Antibody design against a peptidyl-prolyl cis-trans isomerase

The site on this peptidyl-prolyl cis-trans isomerase posed a problem of mixed chemistry. Its strands displayed a tryptophan among arginines and glutamates, while nearby helices offered alanines, a lysine and more acids. An antibody had to cover the nonpolar patches while accommodating charges of both signs. All structures and effects described here came from computation, not experiment.

Target: MAGRVEAGAVVTIAYELRDADGALLDDEGASVAYLHGGHGGLFPKVEAALEGAGVGHELTLTLEPEDAFGDYDATLLRVESRDAFPEVLTEGMRFEGVPGDETQEGDGRIYTVTGIADEQVVVDGNHPLAGERLWFRCRVTDVRPATADEIRHGHAHGEHAPEDEAQDVDDDRR

Starting antibody: VH: QVQLKQSDAELVKPGASVKISCKASGYDDDLYLMHWVKQKPEQGLDWIGYIDAGWDSVKYNEKFKDKVTLTADKSSSTASMHLNSLTSEDSAVYFCKREYSGDDYWGQGTTLTVSS VL: DILMTQSHKFMSTSVGDRVSITCKASQDVFNDLAWYQQKPGRSPKVLIYSASKRYTGVPDRFTGSGSGTDFTLTISNVQSEDLTDYFCQQSFNNTWTFGVGTKLELK

Predicted structure:
Amino acid sequence: MAGRVEAGAVVTIAYELRDADGALLDDEGASVAYLHGGHGGLFPKVEAALEGAGVGHELTLTLEPEDAFGDYDATLLRVESRDAFPEVLTEGMRFEGVPGDETQEGDGRIYTVTGIADEQVVVDGNHPLAGERLWFRCRVTDVRPATADEIRHGHAHGEHAPEDEAQDVDDDRR
Amino acid sequence: QVQLKQSDAELVKPGASVKISCKASGYDDDLYLMHWVKQKPEQGLDWIGYIDAGWDSVKYNEKFKDKVTLTADKSSSTASMHLNSLTSEDSAVYFCKREYSGDDYWGQGTTLTVSS
Amino acid sequence: DILMTQSHKFMSTSVGDRVSITCKASQDVFNDLAWYQQKPGRSPKVLIYSASKRYTGVPDRFTGSGSGTDFTLTISNVQSEDLTDYFCQQSFNNTWTFGVGTKLELK
């Protein structure tokens, strides 16, 4: 007897996420388990569309930026002095906050180096997919009740769960 | 550039079956859904269903579930709609339409006339 | 089943006017709402997708607004070529439902 997608269920989906040009954004054959009920494990629009579904249900959606990773925010694109950065610097390096920013208002945000010039460095605090329209399709492969720990932590655990920072487990040898 | 080319108009007898095809131009992956829509003269649009050739799945509007069978042939990039047990109520223009991330590619329409 | 209701089957207008065509969904469809124009003998042509996004090549006089259950297509500065049929369509949850359409007529 398969459960139904509802608040308090852990739902496993096989899915594809693509950009508007058709490029696959996650690995082929991707699968994820999430805790249903607005815990942030899956896009809210997708959760709403899956409500009440059973195993075998298929769903395909276009996700506008507002449904996914948000609009691109040009104020998060910063041009900073090269002197504030380490001597060894390459595009793609990531920093918590903007080096040399004395105010720390953006503290906790990750900035990625996107350009390096003689006296300046360009960093970008946007999610890599901010501003992107996405094509999402999935199939529900499993539905089960969440465990008490999953409910308390607000996210799914175990196989196919996204990586979790709340699970403290590198201890197979305790 | 994506184009959808549908098969020619059909004139058929009541009780017969017919196949309407829709060929996508170019070399495409099976990333999209192919939808089918019915339009009778002077009337609105009636969604029939779709086929997802990439996941080998179909979905039907319940209204058409016993009338229509949707298929796809990946090697020829052709989706087909089979209509059975034709009556005058099946006389209409039928469109295919692809769905991928906000695109707007429609076939030109295929007119089906069921005449006694 | 999600029903899409266009309250007016016919609307009269004059060239240069502003007209608004409304569409109501029987349940929340989020932003999965499109507006189509269709001229006699032609395939439908999308004007607006995702409730408010103008499709490439569509004139600025076409504006989509609304979300959830209540949606509006506004045509400012109506042109003679705009005097044709308009349909809304929801695509939420992989089922499509079309409104019955609104014919925009001169007068």
């Amino acid at each position: 007897m398969a459960g139904r997608v509802e608040a308090g269920a852990v739902v496993t989906i096989a899915y594809e996420l693509r950009d508007a040009d058709g490029a696959l954004l996650d690995d082929e054959g991707a699968s994820v388990a999430y805790l249903h009920g607005g815990h942030g494990g899956l896009f809210p629009k997708v959760e709403a569309a899956l409500e009440g579904a059973g195993v075998g249900h298929e769903l395909t959606l276009t996700l506008e930026p507002e449904d996914a990773f948000g609009d691109y925010d040009a104020t998060l694109l910063r041009v900073e002095s090269r002197d504030a950065f380490p001597e060894v610097l390459t595009e793609g390096m990531r920093f918590e906050g903007v080096p040399g920013d004395e105010t720390q208002e953006g503290d906790g945000r990750i900035y990625t180096v996107t350009g390096i010039a003689d006296e300046q460095v360009v960093v970008d605090g946007n999610h890599p997919l901010a501003g992107e329209r996405l094509w999402f399709r999935c199939r529900v492969t499993d539905v089960r009740p969440a465990t008490a720990d999953e409910i308390r932590h607000g996210h799914a655990h175990g196989e196919h769960a996204p990586e979790d920072e709340a699970q403290d487990v590198d201890d197979d040898r305790r | 550039q994506v184009q959808l080319k549908q098969s020619d108009a059909e004139l058929v007898k009541p009780g017969a079956s017919v196949k309407i095809s829709c060929k996508a131009s170019g070399y495409d992956d099976d990333l999209y859904l192919m939808h089918w829509v019915k339009q009778k003269p002077e009337q609105g649009l009636d969604w029939i269903g779709y086929i997802d050739a990439g996941w080998d799945s179909v979905k039907y509007n319940e209204k058409f579930k016993d009338k229509v069978t949707l298929t796809a042939d990946k090697s020829s990039s052709t989706a087909s709609m089979h209509l059975n047990s034709l009556t005058s109520e099946d006389s209409a223009v039928y469109f295919c339409k692809r769905e991928y991330s906000g695109d707007d590619y429609w076939g030109q329409g295929t007119t089906l006339t069921v005449s006694s | 089943d999600i029903l899409m209701t266009q309250s007016h089957k016919f609307m009269s207008t004059s060239v240069g006017d502003r007209v608004s065509i409304t569409c109501k969904a029987s349940q929340d469809v989020f932003n999965d709402l499109a507006w189509y124009q269709q001229k006699p003998g032609r395939s439908p042509k999308v004007l607006i997708y995702s409730a408010s996004k103008r499709y490439t090549g569509v004139p600025d006089r076409f504006t989509g607004s609304g979300s959830g259950t209540d949606f509006t297509l506004t045509i400012s500065n109506v042109q003679s070529e705009d005097l044709t049929d308009y349909f809304c369509q929801q695509s939420f949850n992989n089922t499509w439902t079309f409104g019955v359409g609104t014919k925009l007529e001169l007068k």

Numbering runs sequentially along each chain. Antibody residues are marked heavy or light, and the others belong to the target.

Design 1. Heavy Leu33→Met / light Tyr49→Lys / light Ser50→Arg replaced residues that had touched target Thr60 and Trp135, Arg133, and Glu64, respectively. Predicted affinity was far lower than at the start. No reliable pose emerged, leaving the cause open, though a lysine beside Arg133 may have been repelled.

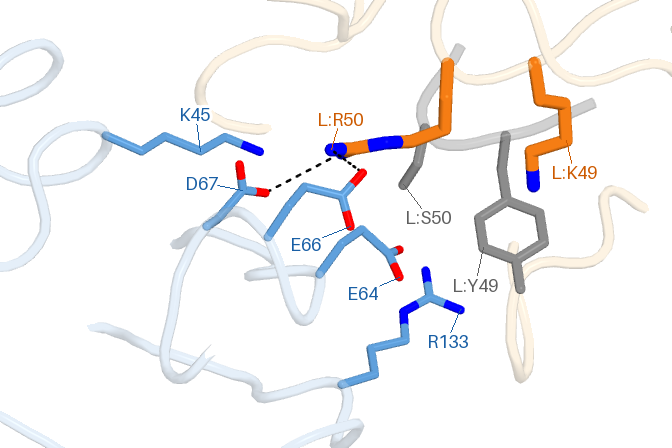
Light Ser50→Arg / Tyr49→Lys near target Glu64 and Arg133, with old side chains gray, new ones orange and target residues blue. Here and below, any dashes link polar atoms that lie close in one sampled model; the text follows the consensus of the predictions, so the two can differ.

Design 2. Heavy Ser57→Arg / heavy Ser101→Gly / light Phe92→Ile altered a hydrogen-bond partner of target Glu58, a contact with Trp135, and the ring against Ala48 and Ala49. The set was predicted to be strongly deleterious. The antibody could not be placed with confidence, so no single swap could be blamed.

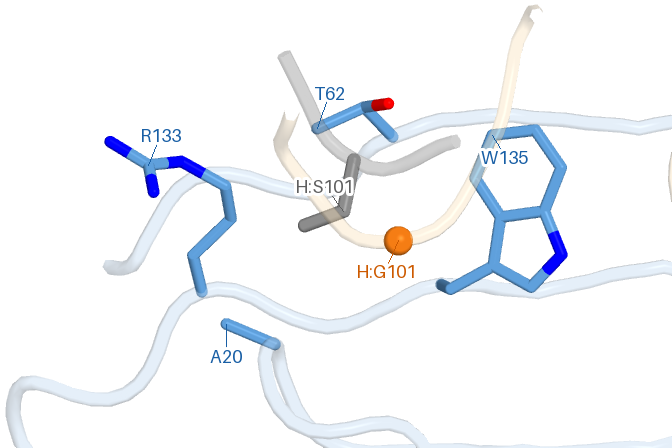
Heavy Ser101→Gly, overlaid on the earlier pose, near target Arg133 and Trp135.

Design 3. Heavy Asp52→Glu / light Asp32→Leu / light Phe92→Arg changed the salt-bridge partners of target Arg137 and Lys45, plus the ring covering the alanines. This was predicted to be very harmful. The pose was uncertain, but removing an acid from beside Lys45 and putting charge against methyl groups were both plausible costs.

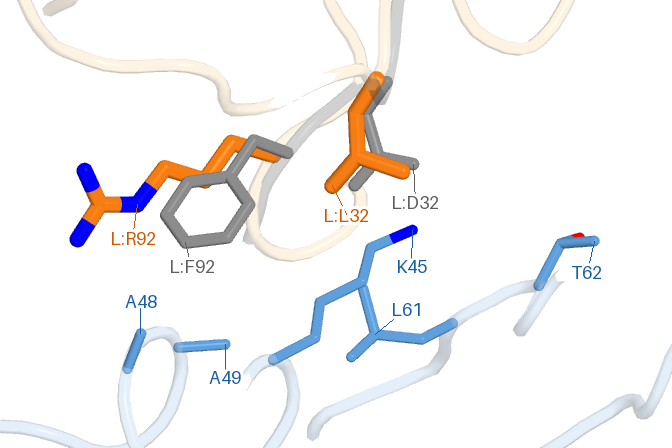
Light Asp32→Leu / Phe92→Arg, overlaid on the earlier pose, near target Lys45, Ala48 and Ala49.

Design 4. In heavy Asp30→Ser / light Phe30→Leu, the aspartate had only grazed target Arg137, while the phenylalanine had rested on Lys45 and Ala48. The pair was predicted to be neutral and was not kept. Leucine retained both contacts, suggesting that nonpolar bulk sufficed there, although light Phe92 lost Ala48.

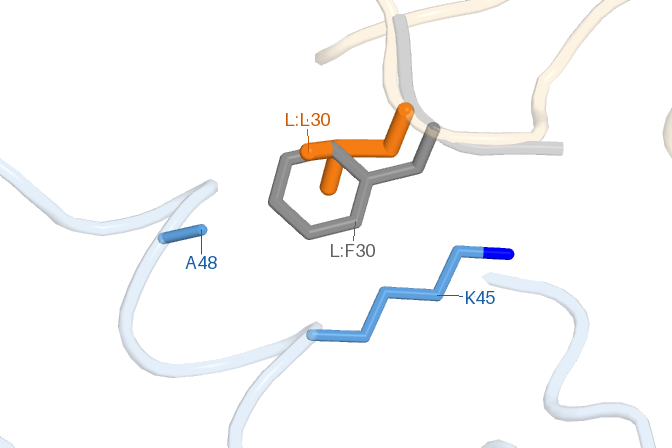
Light Phe30→Leu beside target Lys45 and Ala48.

Design 5. Heavy Leu31→Phe / heavy Asp52→Glu / light Asn31→Ala came next. The leucine had touched target Arg18 and hydrogen-bonded through its backbone to Trp135, the aspartate had paired with Arg137, and the asparagine had bonded to Lys45 and Asp67. Predicted affinity fell sharply. The glutamate kept the salt bridge, but the phenylalanine merely leaned on Trp135 and the alanine had no lasting partner. Heavy Leu33 and Trp55 also shed contacts, perhaps because the larger side chains displaced their loops.

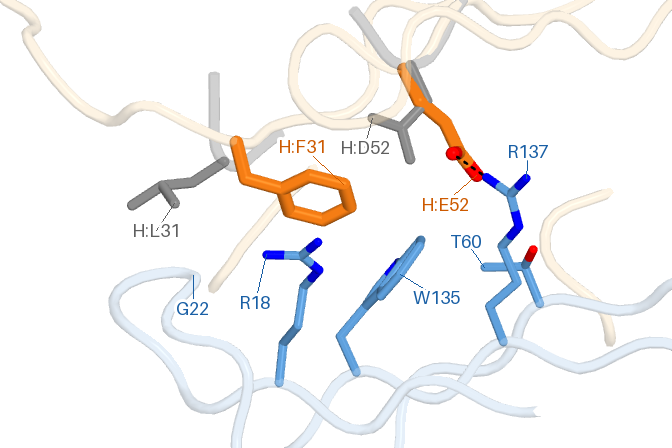
Heavy Leu31→Phe / Asp52→Glu near target Arg18, Trp135 and Arg137, with the old antibody overlaid on the new pose.

Design 6. Heavy Ser101→Thr / light Asn31→Lys changed a contact with target Trp135 and the partner of Lys45 and Asp67. The swaps were predicted to be harmless but offered no gain, and were dropped. Threonine stayed on Trp135 and added a backbone hydrogen bond to Arg133, while lysine only brushed Glu66. Either the asparagine's bonds were dispensable or their loss was offset.

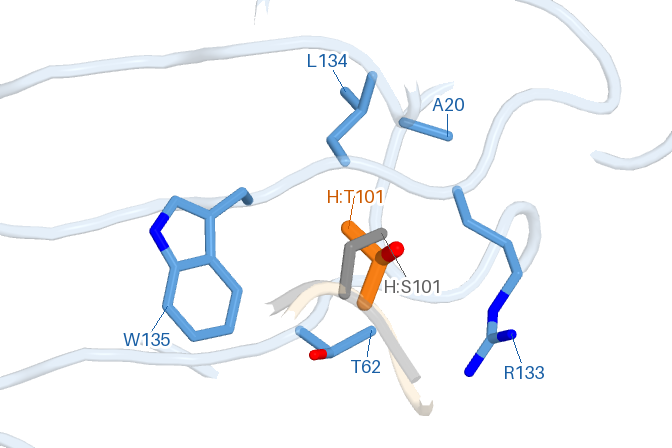
Heavy Ser101→Thr beside target Arg133 and Trp135.

Design 7. Heavy Tyr100→Lys / heavy Ser101→Lys replaced CDR-H3 neighbors that had both touched target Trp135. The tyrosine had also covered Ala20 and Gly22 and hydrogen-bonded to the backbone of Asp19 and Gly22. The change was predicted to be deleterious. Heavy Lys100 found no stable contact and heavy Lys101 lay against Arg133. Flexible cations probably suited this arginine-flanked patch poorly.

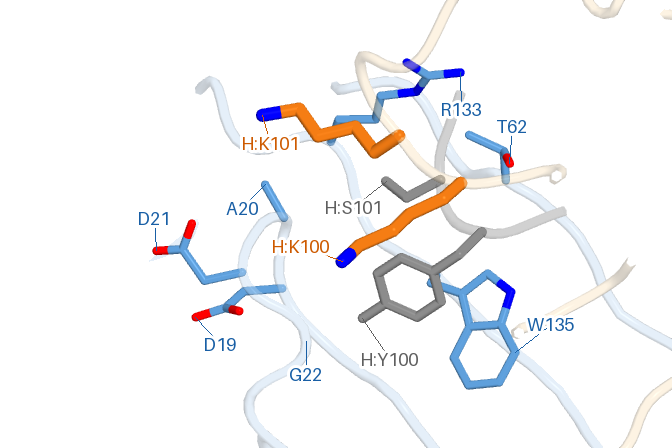
Heavy Tyr100→Lys / Ser101→Lys near target Ala20, Gly22, Arg133 and Trp135.

Design 8. Heavy Tyr100→Phe / light Tyr49→Phe removed hydroxyls from rings that had hydrogen-bonded to the target's Asp19 and Gly22 backbone and to Arg133, respectively. The pair was predicted to be beneficial and became the best design so far. Both rings kept their packing, and heavy Phe100 also reached Arg18. The lost bonds may not have repaid the cost of stripping water from the hydroxyls, though neither swap was tested alone.

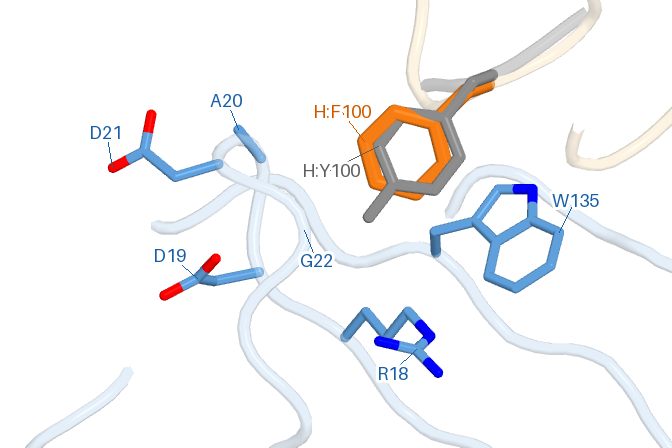
Heavy Tyr100→Phe among target Arg18, Ala20, Gly22 and Trp135.

Design 9. Heavy Ser57→Arg / light Asn94→Gly replaced the partner of target Glu58 and an asparagine that had touched Leu59 and bonded to the Thr60 backbone. Predicted affinity was about level with design 8, which stayed in place. The arginine paired with Glu58 but approached Arg139, so attraction and repulsion may have cancelled. The glycine made little contact, while heavy Tyr50, Lys59 and Glu99 gained hydrogen bonds.

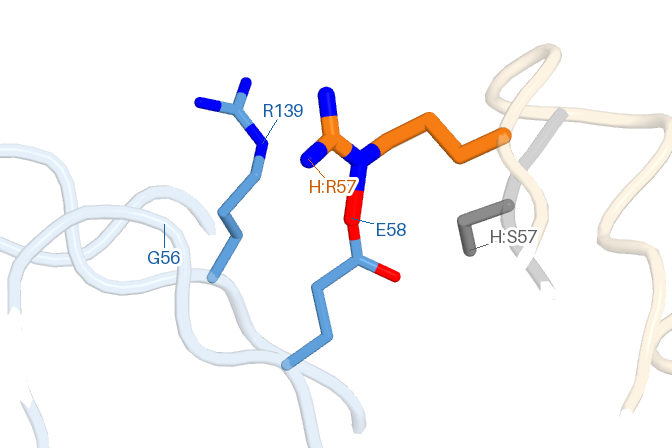
Heavy Ser57→Arg near target Glu58 and Arg139.

Design 10. Heavy Leu33→His / heavy Ser57→Thr changed the residues meeting target Thr60 and Glu58. Together they were predicted to be harmful. Histidine added a hydrogen bond to Thr60, and threonine kept the bond to Glu58, so the contacts did not explain the loss.

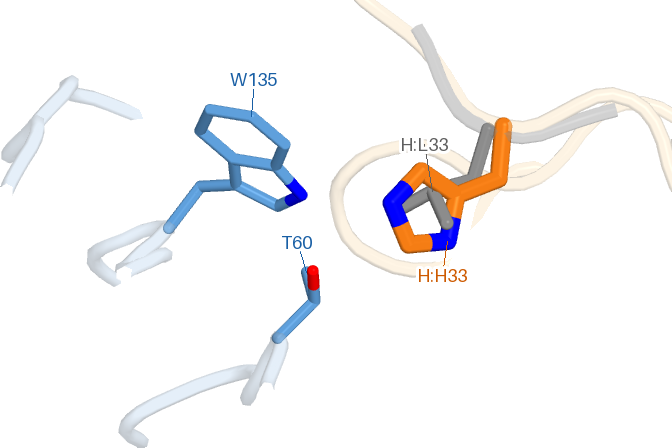
Heavy Leu33→His beside target Thr60 and Trp135.

Design 11. Heavy Ser57→Asn / heavy Phe100→Leu / heavy Gly102→Pro replaced the partner of target Glu58, the ring spanning Arg18, Ala20, Gly22 and Trp135, and a glycine skimming Thr62. Predicted affinity was lower. The pose shifted: asparagine lost Glu58, leucine held only Trp135, and proline met Arg133. Leucine probably covered too little surface, and proline may have reshaped the loop.

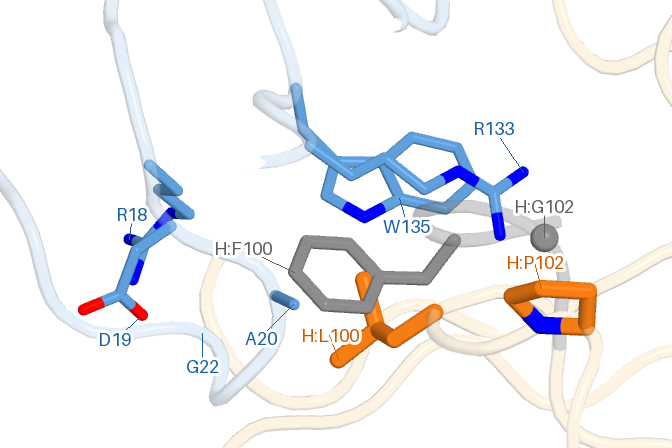
Heavy Phe100→Leu / Gly102→Pro near target Arg18, Gly22, Arg133 and Trp135.

Design 12. In heavy Trp55→Gln / light Asn94→Gln, the tryptophan had hydrogen-bonded to target Glu16 and lain across Glu58, Arg137, Cys138 and Arg139, while the asparagine had met Leu59 and Thr60. The model predicted a severely deleterious effect and gave no dependable pose. Losing the broad indole was the likelier cause, since design 9 had tolerated removal of the asparagine.

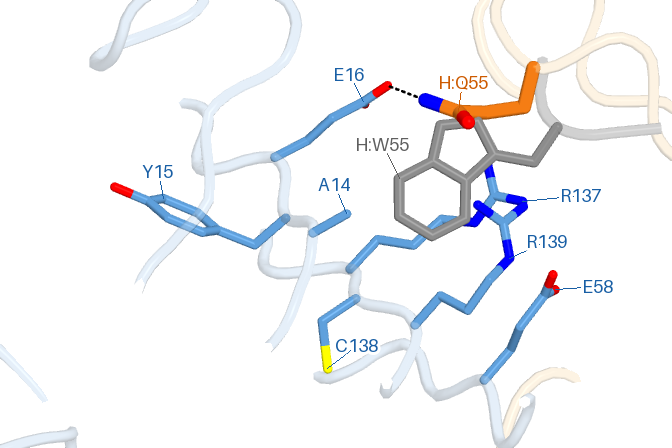
Heavy Trp55→Gln near target Glu16, Glu58, Arg137 and Arg139.

Design 13. Heavy Ser101→Ala / light Lys53→Arg / light Asn94→Gly changed a serine now only grazing target Trp135 and its surroundings, a lysine touching Glu64 and paired with Glu66, and the contact with Leu59 and Thr60. The combination was predicted to be helpful and replaced design 8 as the best design so far. Alanine settled on Trp135, and arginine bridged both glutamates despite nearby Arg133, plausibly thanks to its wider charged group. As in design 9, the glycine came with a bond from heavy Tyr50 to Glu58. Credit could not be divided.

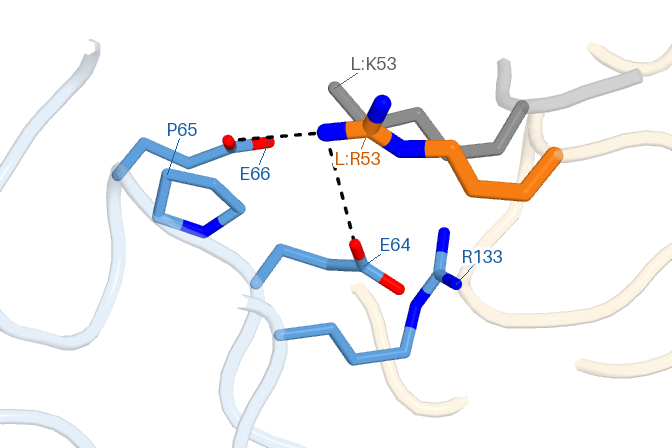
Light Lys53→Arg near target Glu64, Glu66 and Arg133.

Design 14. Heavy Phe100→Tyr / light Asn93→Asp altered the ring on target Arg18 and Gly22 and a residue whose backbone bonded to His57. The predicted effect was neutral, and design 13 was retained. The His57 bond persisted, and tyrosine regained a bond to the Gly22 backbone. This suggested that the ring mattered more than the presence or absence of its hydroxyl.

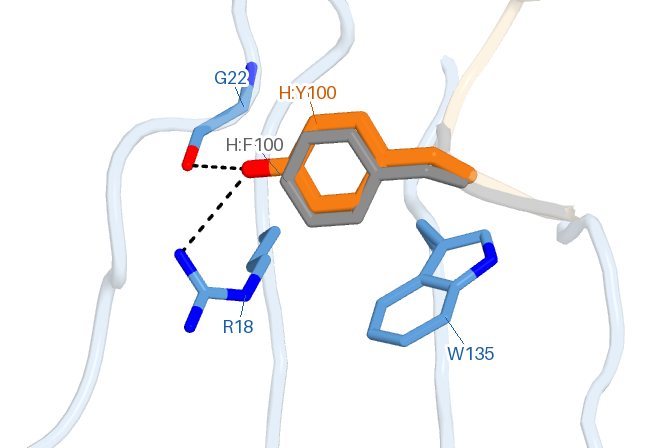
Heavy Phe100→Tyr beside target Arg18, Gly22 and Trp135.

Design 15. Heavy Val58→Ile / light Asp32→Glu enlarged a residue with no lasting target contact and the acid paired with target Lys45. Predicted affinity was higher, making this the best design so far. Glutamate kept the salt bridge, lay against Lys45 and Leu61, and hydrogen-bonded to the Thr62 backbone. Its longer reach was the likelier source of the gain, although an indirect effect of the isoleucine, still out of contact, was not excluded.

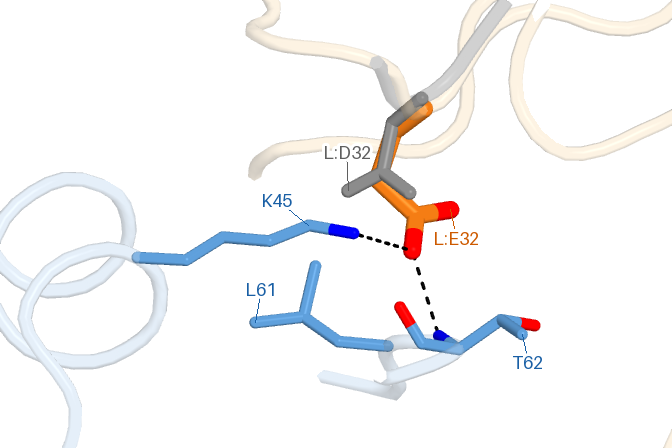
Light Asp32→Glu among target Lys45, Leu61 and Thr62.

Design 16. Heavy Ser57→Glu / light Asn31→Ser replaced the hydrogen-bond partners of target Glu58 and of Lys45 and Asp67. These swaps were predicted to be highly deleterious. The glutamate paired with Arg137 and Arg139 but sat close to Glu58, and the serine kept only Lys45. Heavy Asp52 also neared Glu16, and heavy Ala101 left Trp135. Crowding of acids may have outweighed the new salt bridges.

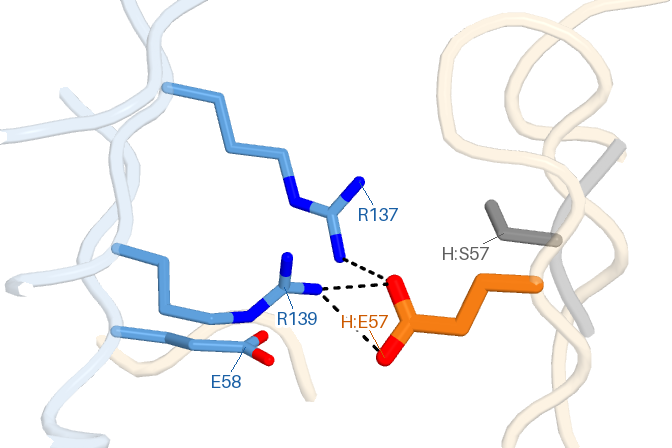
Heavy Ser57→Glu near target Glu58, Arg137 and Arg139, with the old antibody overlaid on the new pose.

Design 15 was the best overall, with a confidently modelled interface and far higher predicted affinity than the start. It carried heavy Val58→Ile / Tyr100→Phe / Ser101→Ala and light Asp32→Glu / Tyr49→Phe / Lys53→Arg / Asn94→Gly.

Final antibody: VH: QVQLKQSDAELVKPGASVKISCKASGYDDDLYLMHWVKQKPEQGLDWIGYIDAGWDSIKYNEKFKDKVTLTADKSSSTASMHLNSLTSEDSAVYFCKREFAGDDYWGQGTTLTVSS VL: DILMTQSHKFMSTSVGDRVSITCKASQDVFNELAWYQQKPGRSPKVLIFSASRRYTGVPDRFTGSGSGTDFTLTISNVQSEDLTDYFCQQSFNGTWTFGVGTKLELK

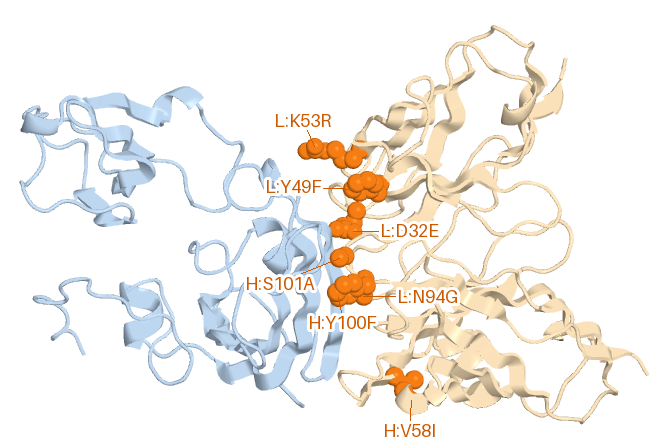
The final complex, with the target pale blue, the antibody pale orange and side chains that differ from the start as orange spheres.

For this target, the predictions favored broad rings over the strands: heavy Trp55 across Glu16, Glu58, Arg137 and Arg139, and phenylalanine or tyrosine at heavy 100 against Arg18, Gly22 and Trp135, with a small residue at heavy 101. Nonpolar side chains at light 30 and 92 suited the helix bearing Ala48 and Ala49, and light Phe49 suited Arg133. The favored charge pairs were heavy Asp52 with Arg137, light Glu32 with Lys45, and light Arg53 with Glu64 and Glu66. Nothing tried improved on serine at heavy 57, beside Glu58.

The predictions disfavored designs that gave up the ring at heavy 55 or 100, placed lysines near Arg133, removed the acid facing Lys45, or added one next to Glu58. Extra hydrogen bonds and salt bridges did not by themselves ensure higher predicted affinity. Because every design combined swaps, these preferences for single positions remained inferences.